A nanobody against a bacterial DUF1697 domain-containing protein

The surface covered by the nanobody, on a bacterial DUF1697 domain-containing protein, comprised the end of a helix, the loop leading out of it, and a neighbouring strand with its turn. It offered exposed backbone groups, small hydrophobic patches and an acidic side chain.

Target sequence: MKDIVAILDTLNYENIRTFIQSGNVIFQDKNTVNEKSADEIAKLVLEKNGFEPKVLLLSLEELQDAVANNPFATDKGKALHFFFLESQPQKPNTEQLTSMKAKSEEFLLTNKVFYLYAPEGIGRSKLAAGVEKALDVPITARNWNTVGALVSMAEITQ

Starting nanobody sequence: QVQLQESGGGLVQAGGSLRLSCAASGRTSNIYYMGWYRQAPGKEREFVATINLIGGTLYADSVKGRFTISRDNAKNTVYLQMNSLKPEDTAVYYCAARSGSLHLGYARSASFYDYWGQGTQVTVSS

Predicted structure:
């Protein structure tokens, strides 16, 4: 985590905070964050650490909208997963998604987030394992405990 | 604060179609979900369909493939296109809406919704 903070400092991001040593970082940027900024971060991490990470950047508003559009219960935070889509799926294979769904699971696809309620977890979930292929877009998954904590931390940092 | 007004109900022959509309008025900012429930005589109110602000939809299994929910955000209006209607679809259809910045609950559950319309009767004759 200290390496990522140093990298973000060299890009003039401010008020950098890390959350849970799972690769979640909150920071302020006076400029609009975009796809180019994510690529810059990924390349600098590759140069310094030898690994190119998947980087997803969200504004506070984007994160808040993802939470507001969640259709599922949050009482079991590890049962609810947000699959953030890097881009809008062009031809999502919704029939494949339905065929991979276990009886206990529910999902909702939107243009920005695939919501999965998996009360038995995602470790053995065919649906969780198949979402990226069925949607043909890169995804980043976080459970509700992480998403809720990130929203709270980002709102305080404003 | 939010008022919901359903329209489009009526009498139709089995196999026919109807299109329900529900217009929201009042403080309509941040209406994240709009949906439809129905209640047949002697039965509990049941979930039919819901749609969120960014187009995600959920349907009851009993209507999947026959009903389509859609939404016009500029008009704060939700629609339910009901095709291949069966006598079992006969019910009062209620519009429901949820507002707020964070969600707690489950969109198939009636308690998820903060506002309800007065209902519109749909009758499907055999």
């Amino acid at each position: 985590m200290k390496d990522i903070v140093a990298i973000l400092d060299t890009l003039n991001y401010e008020n950098i905070r890390t959350f849970i040593q799972s690769g979640n970082v909150i920071f302020q940027d006076k400029n609009t964050v975009n796809e180019k900024s994510a690529d810059e971060i990924a390349k600098l991490v590759l140069e310094k650490n030898g690994f190119e990470p998947k980087v997803l950047l969200l504004s506070l508003e984007e994160l808040q909208d993802a939470v507001a559009n969640n259709p599922f219960a949050t009482d079991k935070g590890k049962a609810l997963h947000f699959f953030f889509l890097e881009s809008q799926p062009q031809k999502p294979n919704t029939e494949q998604l339905t065929s991979m769904k276990a009886k206990s699971e529910e999902f909702l696809l939107t243009n920005k987030v695939f919501y999965l309620y998996a009360p038995e977890g995602i470790g053995r979930s065919k649906l969780a394992a198949g979402v990226e292929k069925a949607l043909d877009v890169p995804i980043t998954a976080r459970n509700w405990n992480t998403v809720g904590a990130l929203v709270s931390m980002a709102e305080i940092t404003q | 604060q939010v008022q919901l007004q359903e329209s489009g109900g009526g009498l139709v022959q089995a196999g026919g179609s109807l299109r329900l509309s529900c217009a929201a008025s009042g403080r309509t900012s941040n209406i994240y979900y709009m949906g439809w429930y129905r209640q047949a005589p002697g039965k509990e109110r049941e979930f039919v369909a819901t749609i969120n602000l960014i187009g995600g939809t959920l349907y009851a299994d009993s209507v999947k493939g026959r009903f389509t929910i859609s939404r016009d955000n500029a008009k704060n209006t939700v629609y339910l296109q009901m095709n291949s209607l069966k006598p079992e679809d006969t019910a009062v259809y209620y519009c429901a809406a949820r507002s707020g910045s964070l969600h707690l609950g489950y969109a198939r559950s009636a308690s998820f919704y903060d506002y309800w319309g007065q209902g519109t009767q749909v009758t499907v004759s055999s």

All structures and changes in binding were computed, not measured in the laboratory. Residues are numbered sequentially along each chain, not by an antibody scheme, and belong to the binder unless assigned to the target.

In the starting design, Y32 of CDR1 rested on target A68, while Y33 and the CDR2 residues N52, L53 and I54 gathered around target N69. L58 lay against target L108. CDR3 followed the target loop from P71 to A73, and its Y106 and R108 engaged target E106. Each variant was made from, and compared with, the best design so far, and only swaps that improved on it were carried forward.

1. The G56K variant was predicted to lose much of its affinity. G56, in CDR2, had lightly contacted target L108, L109 and T110, and with lysine there the binder could not be placed reliably. A long, charged side chain may not have fitted so near the strand, or the turn may have needed the backbone freedom of glycine.

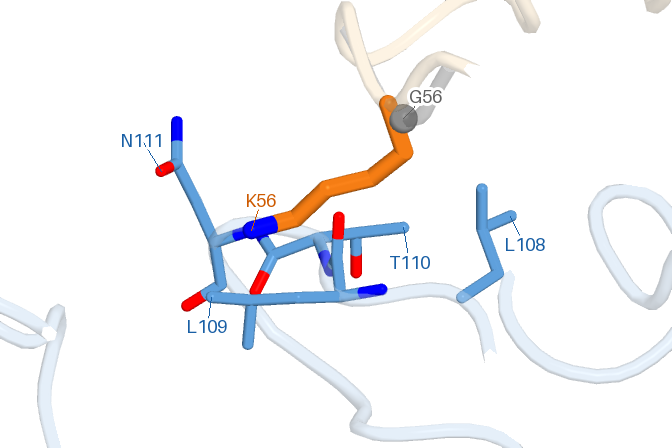
G56K laid onto the earlier pose, with the old residue in gray, the new side chain in orange, and target L108 to N111 in blue. Only one of the repeated predictions is pictured each time, with dashes for its possible hydrogen bonds; the text counts only contacts that most of the models share.

2. Together, L104I and G105Q were expected to weaken the complex greatly. In CDR3, L104 had only grazed target T74, whereas G105 had formed a hydrogen bond with target A73, backbone to backbone. The variant had no dependable pose. A change in loop shape was plausible, but neither swap could be singled out.

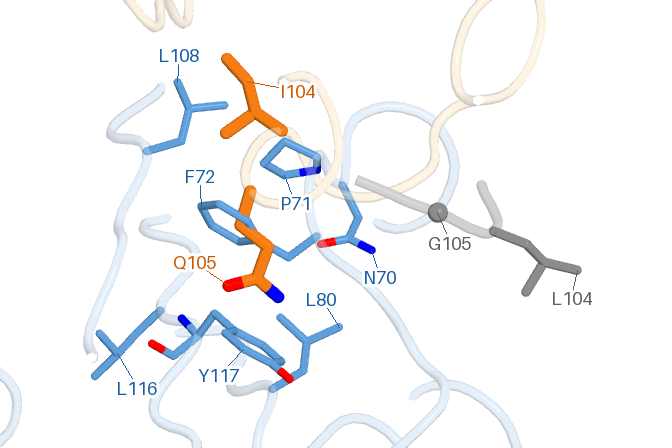
L104I and G105Q laid onto the earlier pose, with target residues including N70, P71 and F72.

3. Given Y106F, the binder was predicted to bind the target worse. Y106 had lain against target F72 and E106 and formed a hydrogen bond with the latter. Phenylalanine keeps the ring but lacks the hydroxyl, and the pose became uncertain, suggesting that a polar tip suited this acidic neighbourhood.

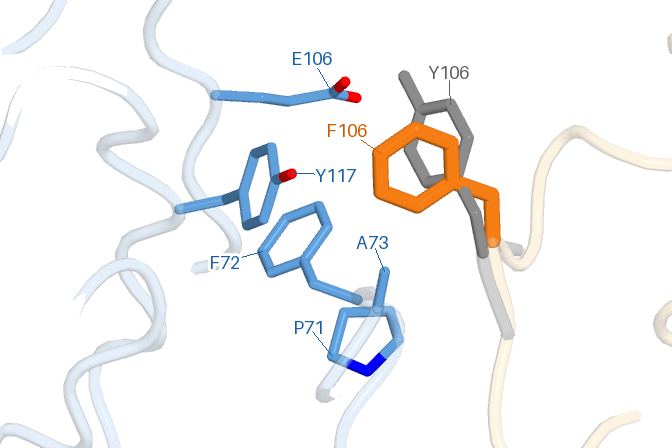
Y106F shown with target P71, F72, A73, E106 and Y117.

4. It seemed that Y32T, Y33W and I54S left predicted affinity far lower. Y32 had covered target A68, and I54 target N69 and T110. Y33 had spanned target N69 to P71, with a hydrogen bond to the backbone of that asparagine. No convincing complex emerged. Smaller polar residues at 32 and 54 could have sacrificed packing, or the bulkier tryptophan could have crowded the target loop.

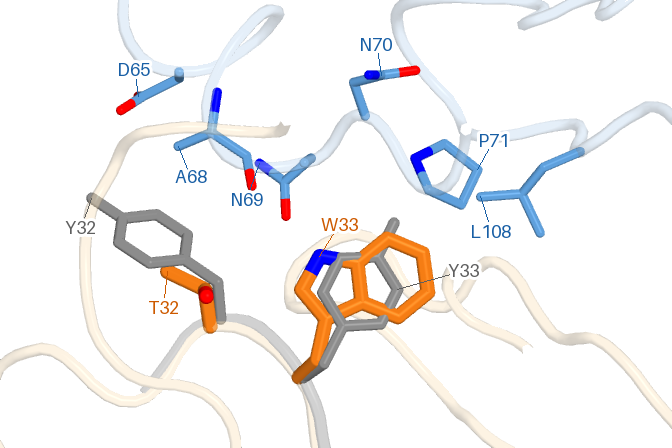
Y32T and Y33W superimposed on the earlier pose, with target residues including A68 to P71.

5. The model estimated that G56T with L58I sharply diminished binding. Both original residues had faced target L108, the leucine more closely, and the variant could not be positioned with confidence. Threonine and isoleucine both branch next to the backbone, which may have been awkward against the target strand, although their effects were not separated.

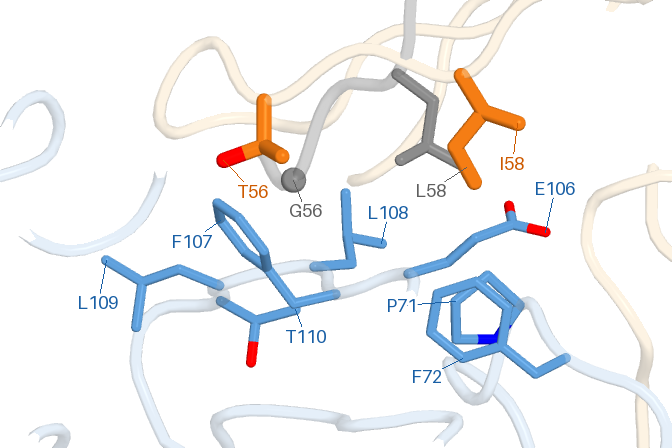
G56T and L58I shown with target P71, F72 and E106 to T110.

6. The variant carrying S101F, L104S and Y106D lost affinity in the prediction. S101 had brushed target Q64, V67 and A68, and L104 target T74, so Y106 had made the only substantial contacts of the three. The new contacts could not be established. Aspartate removed the ring and might have repelled target E106, making it a reasonable but unproven suspect.

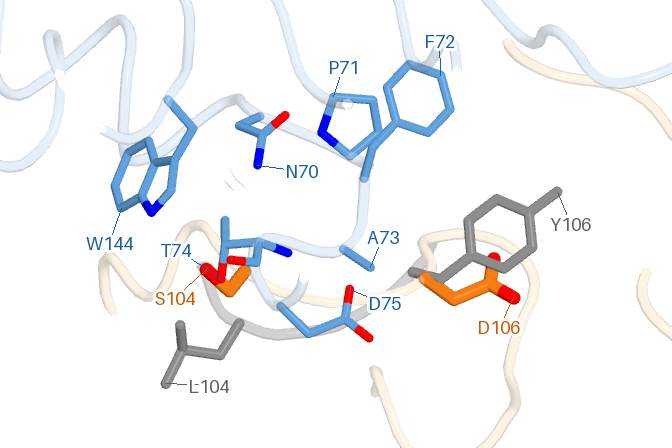
L104S and Y106D laid onto the earlier pose, with target N70 to D75 and W144.

7. The combination of I54D, G105I and Y106K was expected to weaken the complex severely. I54 had rested on target N69 and T110, G105 had bonded to the backbone of target A73, and Y106 had met target F72 and E106. No trustworthy pose remained. Lysine might in principle pair with the glutamate, but any such benefit was apparently outweighed in a variant that replaced two packing side chains with charged ones.

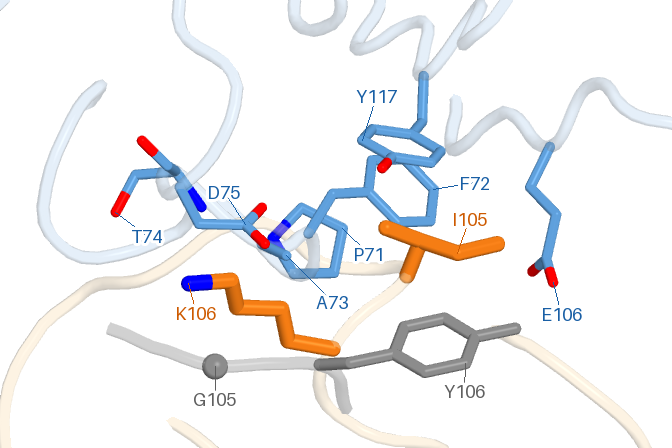
G105I and Y106K overlaid on the earlier pose, with target P71 to D75, E106 and Y117.

8. With N52L, L58I and L102Q, the binder was predicted to bind less well. N52 had formed a hydrogen bond with the backbone of target N69, while L58 and L102 had lain against target L108 and V67, respectively. A leucine side chain cannot make that bond, and glutamine is a more polar partner for valine. With the resulting pose uncertain, the cause remained open.

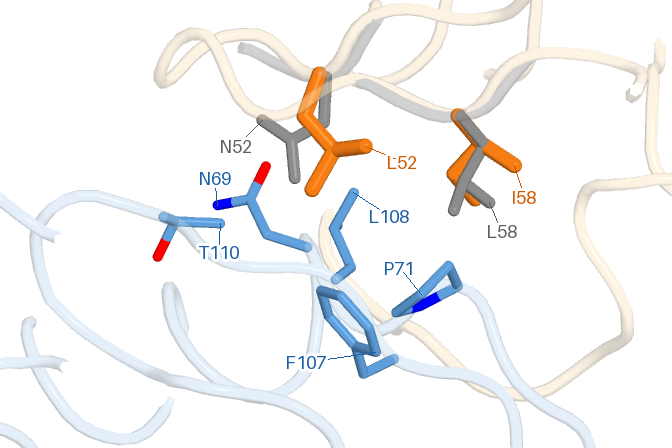
N52L and L58I laid onto the earlier pose, with target N69, P71, F107, L108 and T110.

9. It appeared that T57F left computed affinity much higher. This CDR2 position made only marginal contact with target L108, both before and after, so direct packing did not explain the gain. Nearby, however, the backbone of I54 acquired hydrogen bonds to target N111. The phenylalanine may have settled CDR2 into a shape better matched to the target's turn. This variant became the best design so far.

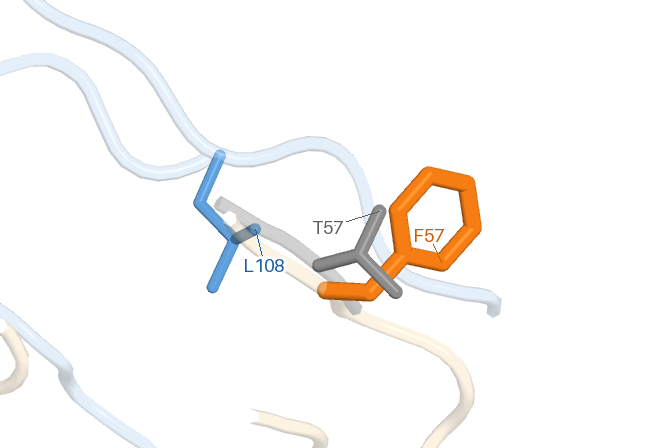
T57F shown with target L108.

10. The model estimated that L53K diminished binding. The backbone at position 53 kept its hydrogen bond to target N69, but its neighbour I54 lost part of its hydrogen bonding to target N111. Lysine may therefore have acted indirectly, by shifting CDR2, and leucine was retained.

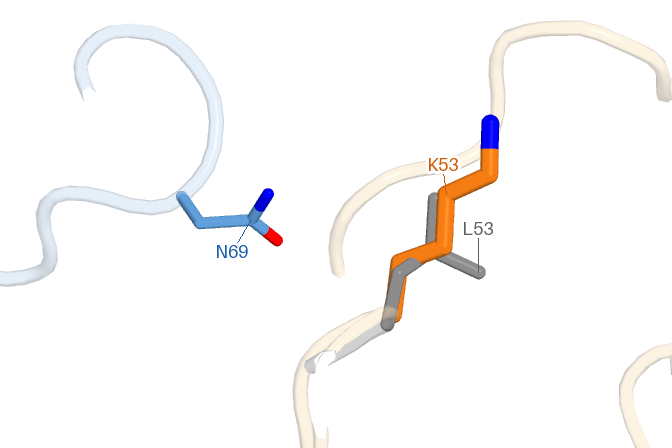
L53K shown with target N69.

11. The Y33F and G56L variant suffered a large loss of predicted affinity. Y33 had contacted target N69 and P71 and bonded to the backbone of the former, while G56 had skirted target L108 to T110. The variant could not be placed reliably. Although phenylalanine cannot make that hydrogen bond, the earlier losses with G56K and the G56T pair suggested that replacing the glycine could suffice to explain the result.

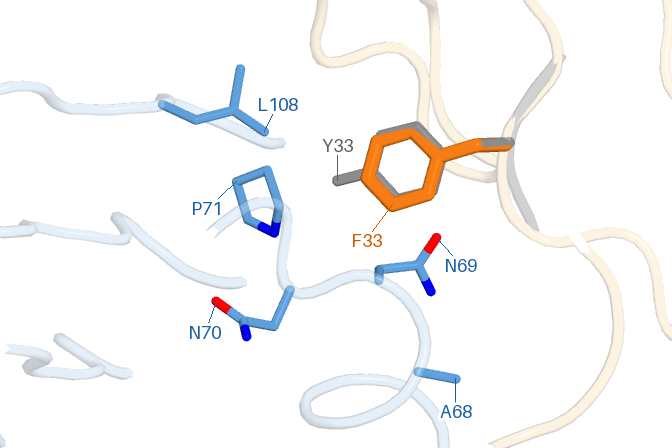
Y33F superimposed on the earlier pose, with target A68 to P71 and L108.

12. L58I and L102D were expected to weaken the complex greatly. L58 had sat against target L108, whereas L102 by now only grazed target V67, and the new pose was unresolved. Every variant containing L58I had fared worse, hinting that the shape of leucine mattered. That swap was never made alone, however, and a charge beside the target's valine could also have been costly.

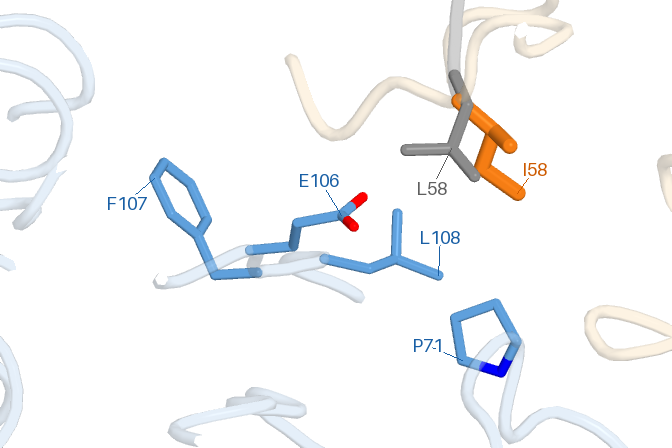
L58I shown with target P71, E106, F107 and L108.

13. Given A107S, the binder was predicted to bind far worse. A107 had nestled against target P71, and their backbones had shared a hydrogen bond. Serine adds only a hydroxyl, yet no credible pose was found. The site probably had little room for that group, or no partner to compensate for burying it against the proline ring.

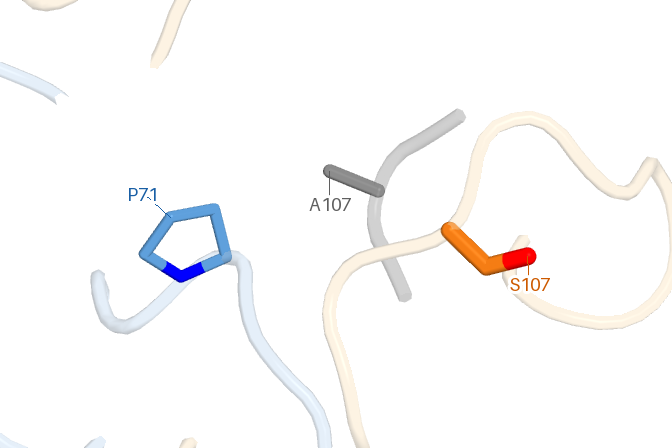
A107S laid onto the earlier pose, with target P71.

14. It seemed that Y32P, L104S and G105T left predicted affinity higher. P32 preserved the packing against target A68, and S104 lightly touched target A73. T105 skimmed target P71 to A73 without the backbone hydrogen bond that glycine had made. Y106 also lost its hydrogen bond and packing with target E106, and R108 its salt bridge. These contacts did not explain the gain. Proline may have stiffened CDR1, but no swap was isolated, and all three were carried forward.

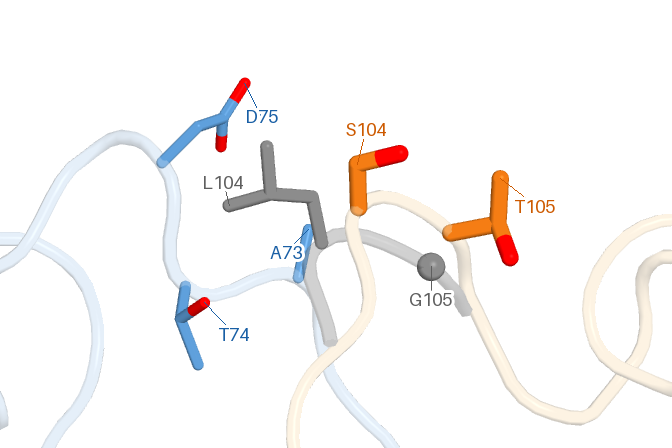
L104S and G105T shown with target A73, T74 and D75.

15. The model estimated that L53Q, A107P and F112L greatly diminished binding. L53 had bonded through its backbone to target N69, and both A107 and F112 had pressed against target P71. The binder adopted a different pose, in which none of the new residues held a consistent contact. Proline lacks an amide hydrogen and may have broken the backbone bond between position 107 and target P71, though the other swaps could have contributed.

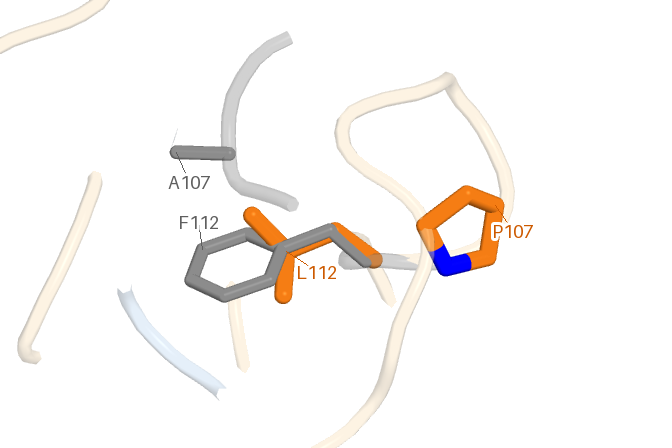
A107P and F112L, with the old binder laid onto the new pose and no target residue near enough to be drawn.

16. The variant with Y33F and T105G gained predicted affinity. F33 still covered target N69, N70 and P71, but without the tyrosine's hydrogen bond. G105 recovered its backbone bond to target A73, Y106 and R108 regained their interactions with target E106, and L102 lost packing against target W144. The restored CDR3 contacts offered a plausible explanation, although the swaps were not tested separately. Both were kept, and the tolerance of F33 here pointed further to G56L as the problem in variant 11.

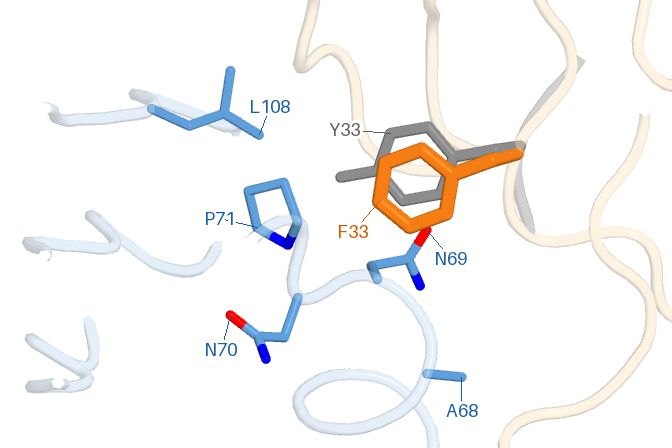
Y33F shown with target A68 to P71 and L108.

Variant 16 was the best design overall and was predicted to bind far better than the start. It differed by Y32P, Y33F, T57F and L104S, position 105 having returned to glycine. In its confidently modelled interface, S104 also formed a hydrogen bond with target T74.

Final nanobody sequence: QVQLQESGGGLVQAGGSLRLSCAASGRTSNIPFMGWYRQAPGKEREFVATINLIGGFLYADSVKGRFTISRDNAKNTVYLQMNSLKPEDTAVYYCAARSGSLHSGYARSASFYDYWGQGTQVTVSS

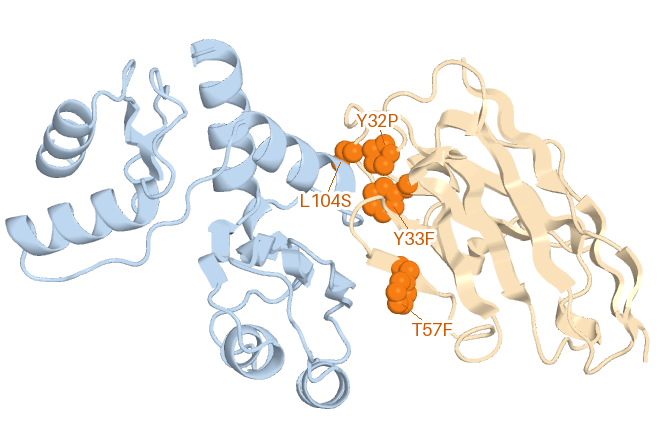
The whole final complex, with the target in pale blue, the binder in pale orange, and side chains that differ from the start as orange spheres.

For this target, the predictions favored a binder that lay close along the exposed backbone and supported its hydrogen bonds with nonpolar packing. Around target A68 to P71, this meant proline at 32, a ring at 33 whose hydroxyl was dispensable, and asparagine at 52. Between target N69 and the stretch from target L108 to N111, they favored hydrophobic L53, I54 and L58, glycine at 56, and phenylalanine at 57, the only swap to improve predicted binding on its own. In CDR3, the preferred arrangement placed a small nonpolar A107 against target P71, G105 against target A73, a polar S104 near target T74, and tyrosine at 106 with arginine at 108 beside target E106. Threonine at 105 was tolerated in one combination, despite the loss of the bonds to target A73 and E106.

The predictions argued most directly against a side chain at 56, serine at 107, lysine at 53 and removal of the hydroxyl at 106. Isoleucine at 58 and polar or charged residues at 54 and 102 also accompanied losses, but only alongside other swaps, so the case against them was weaker.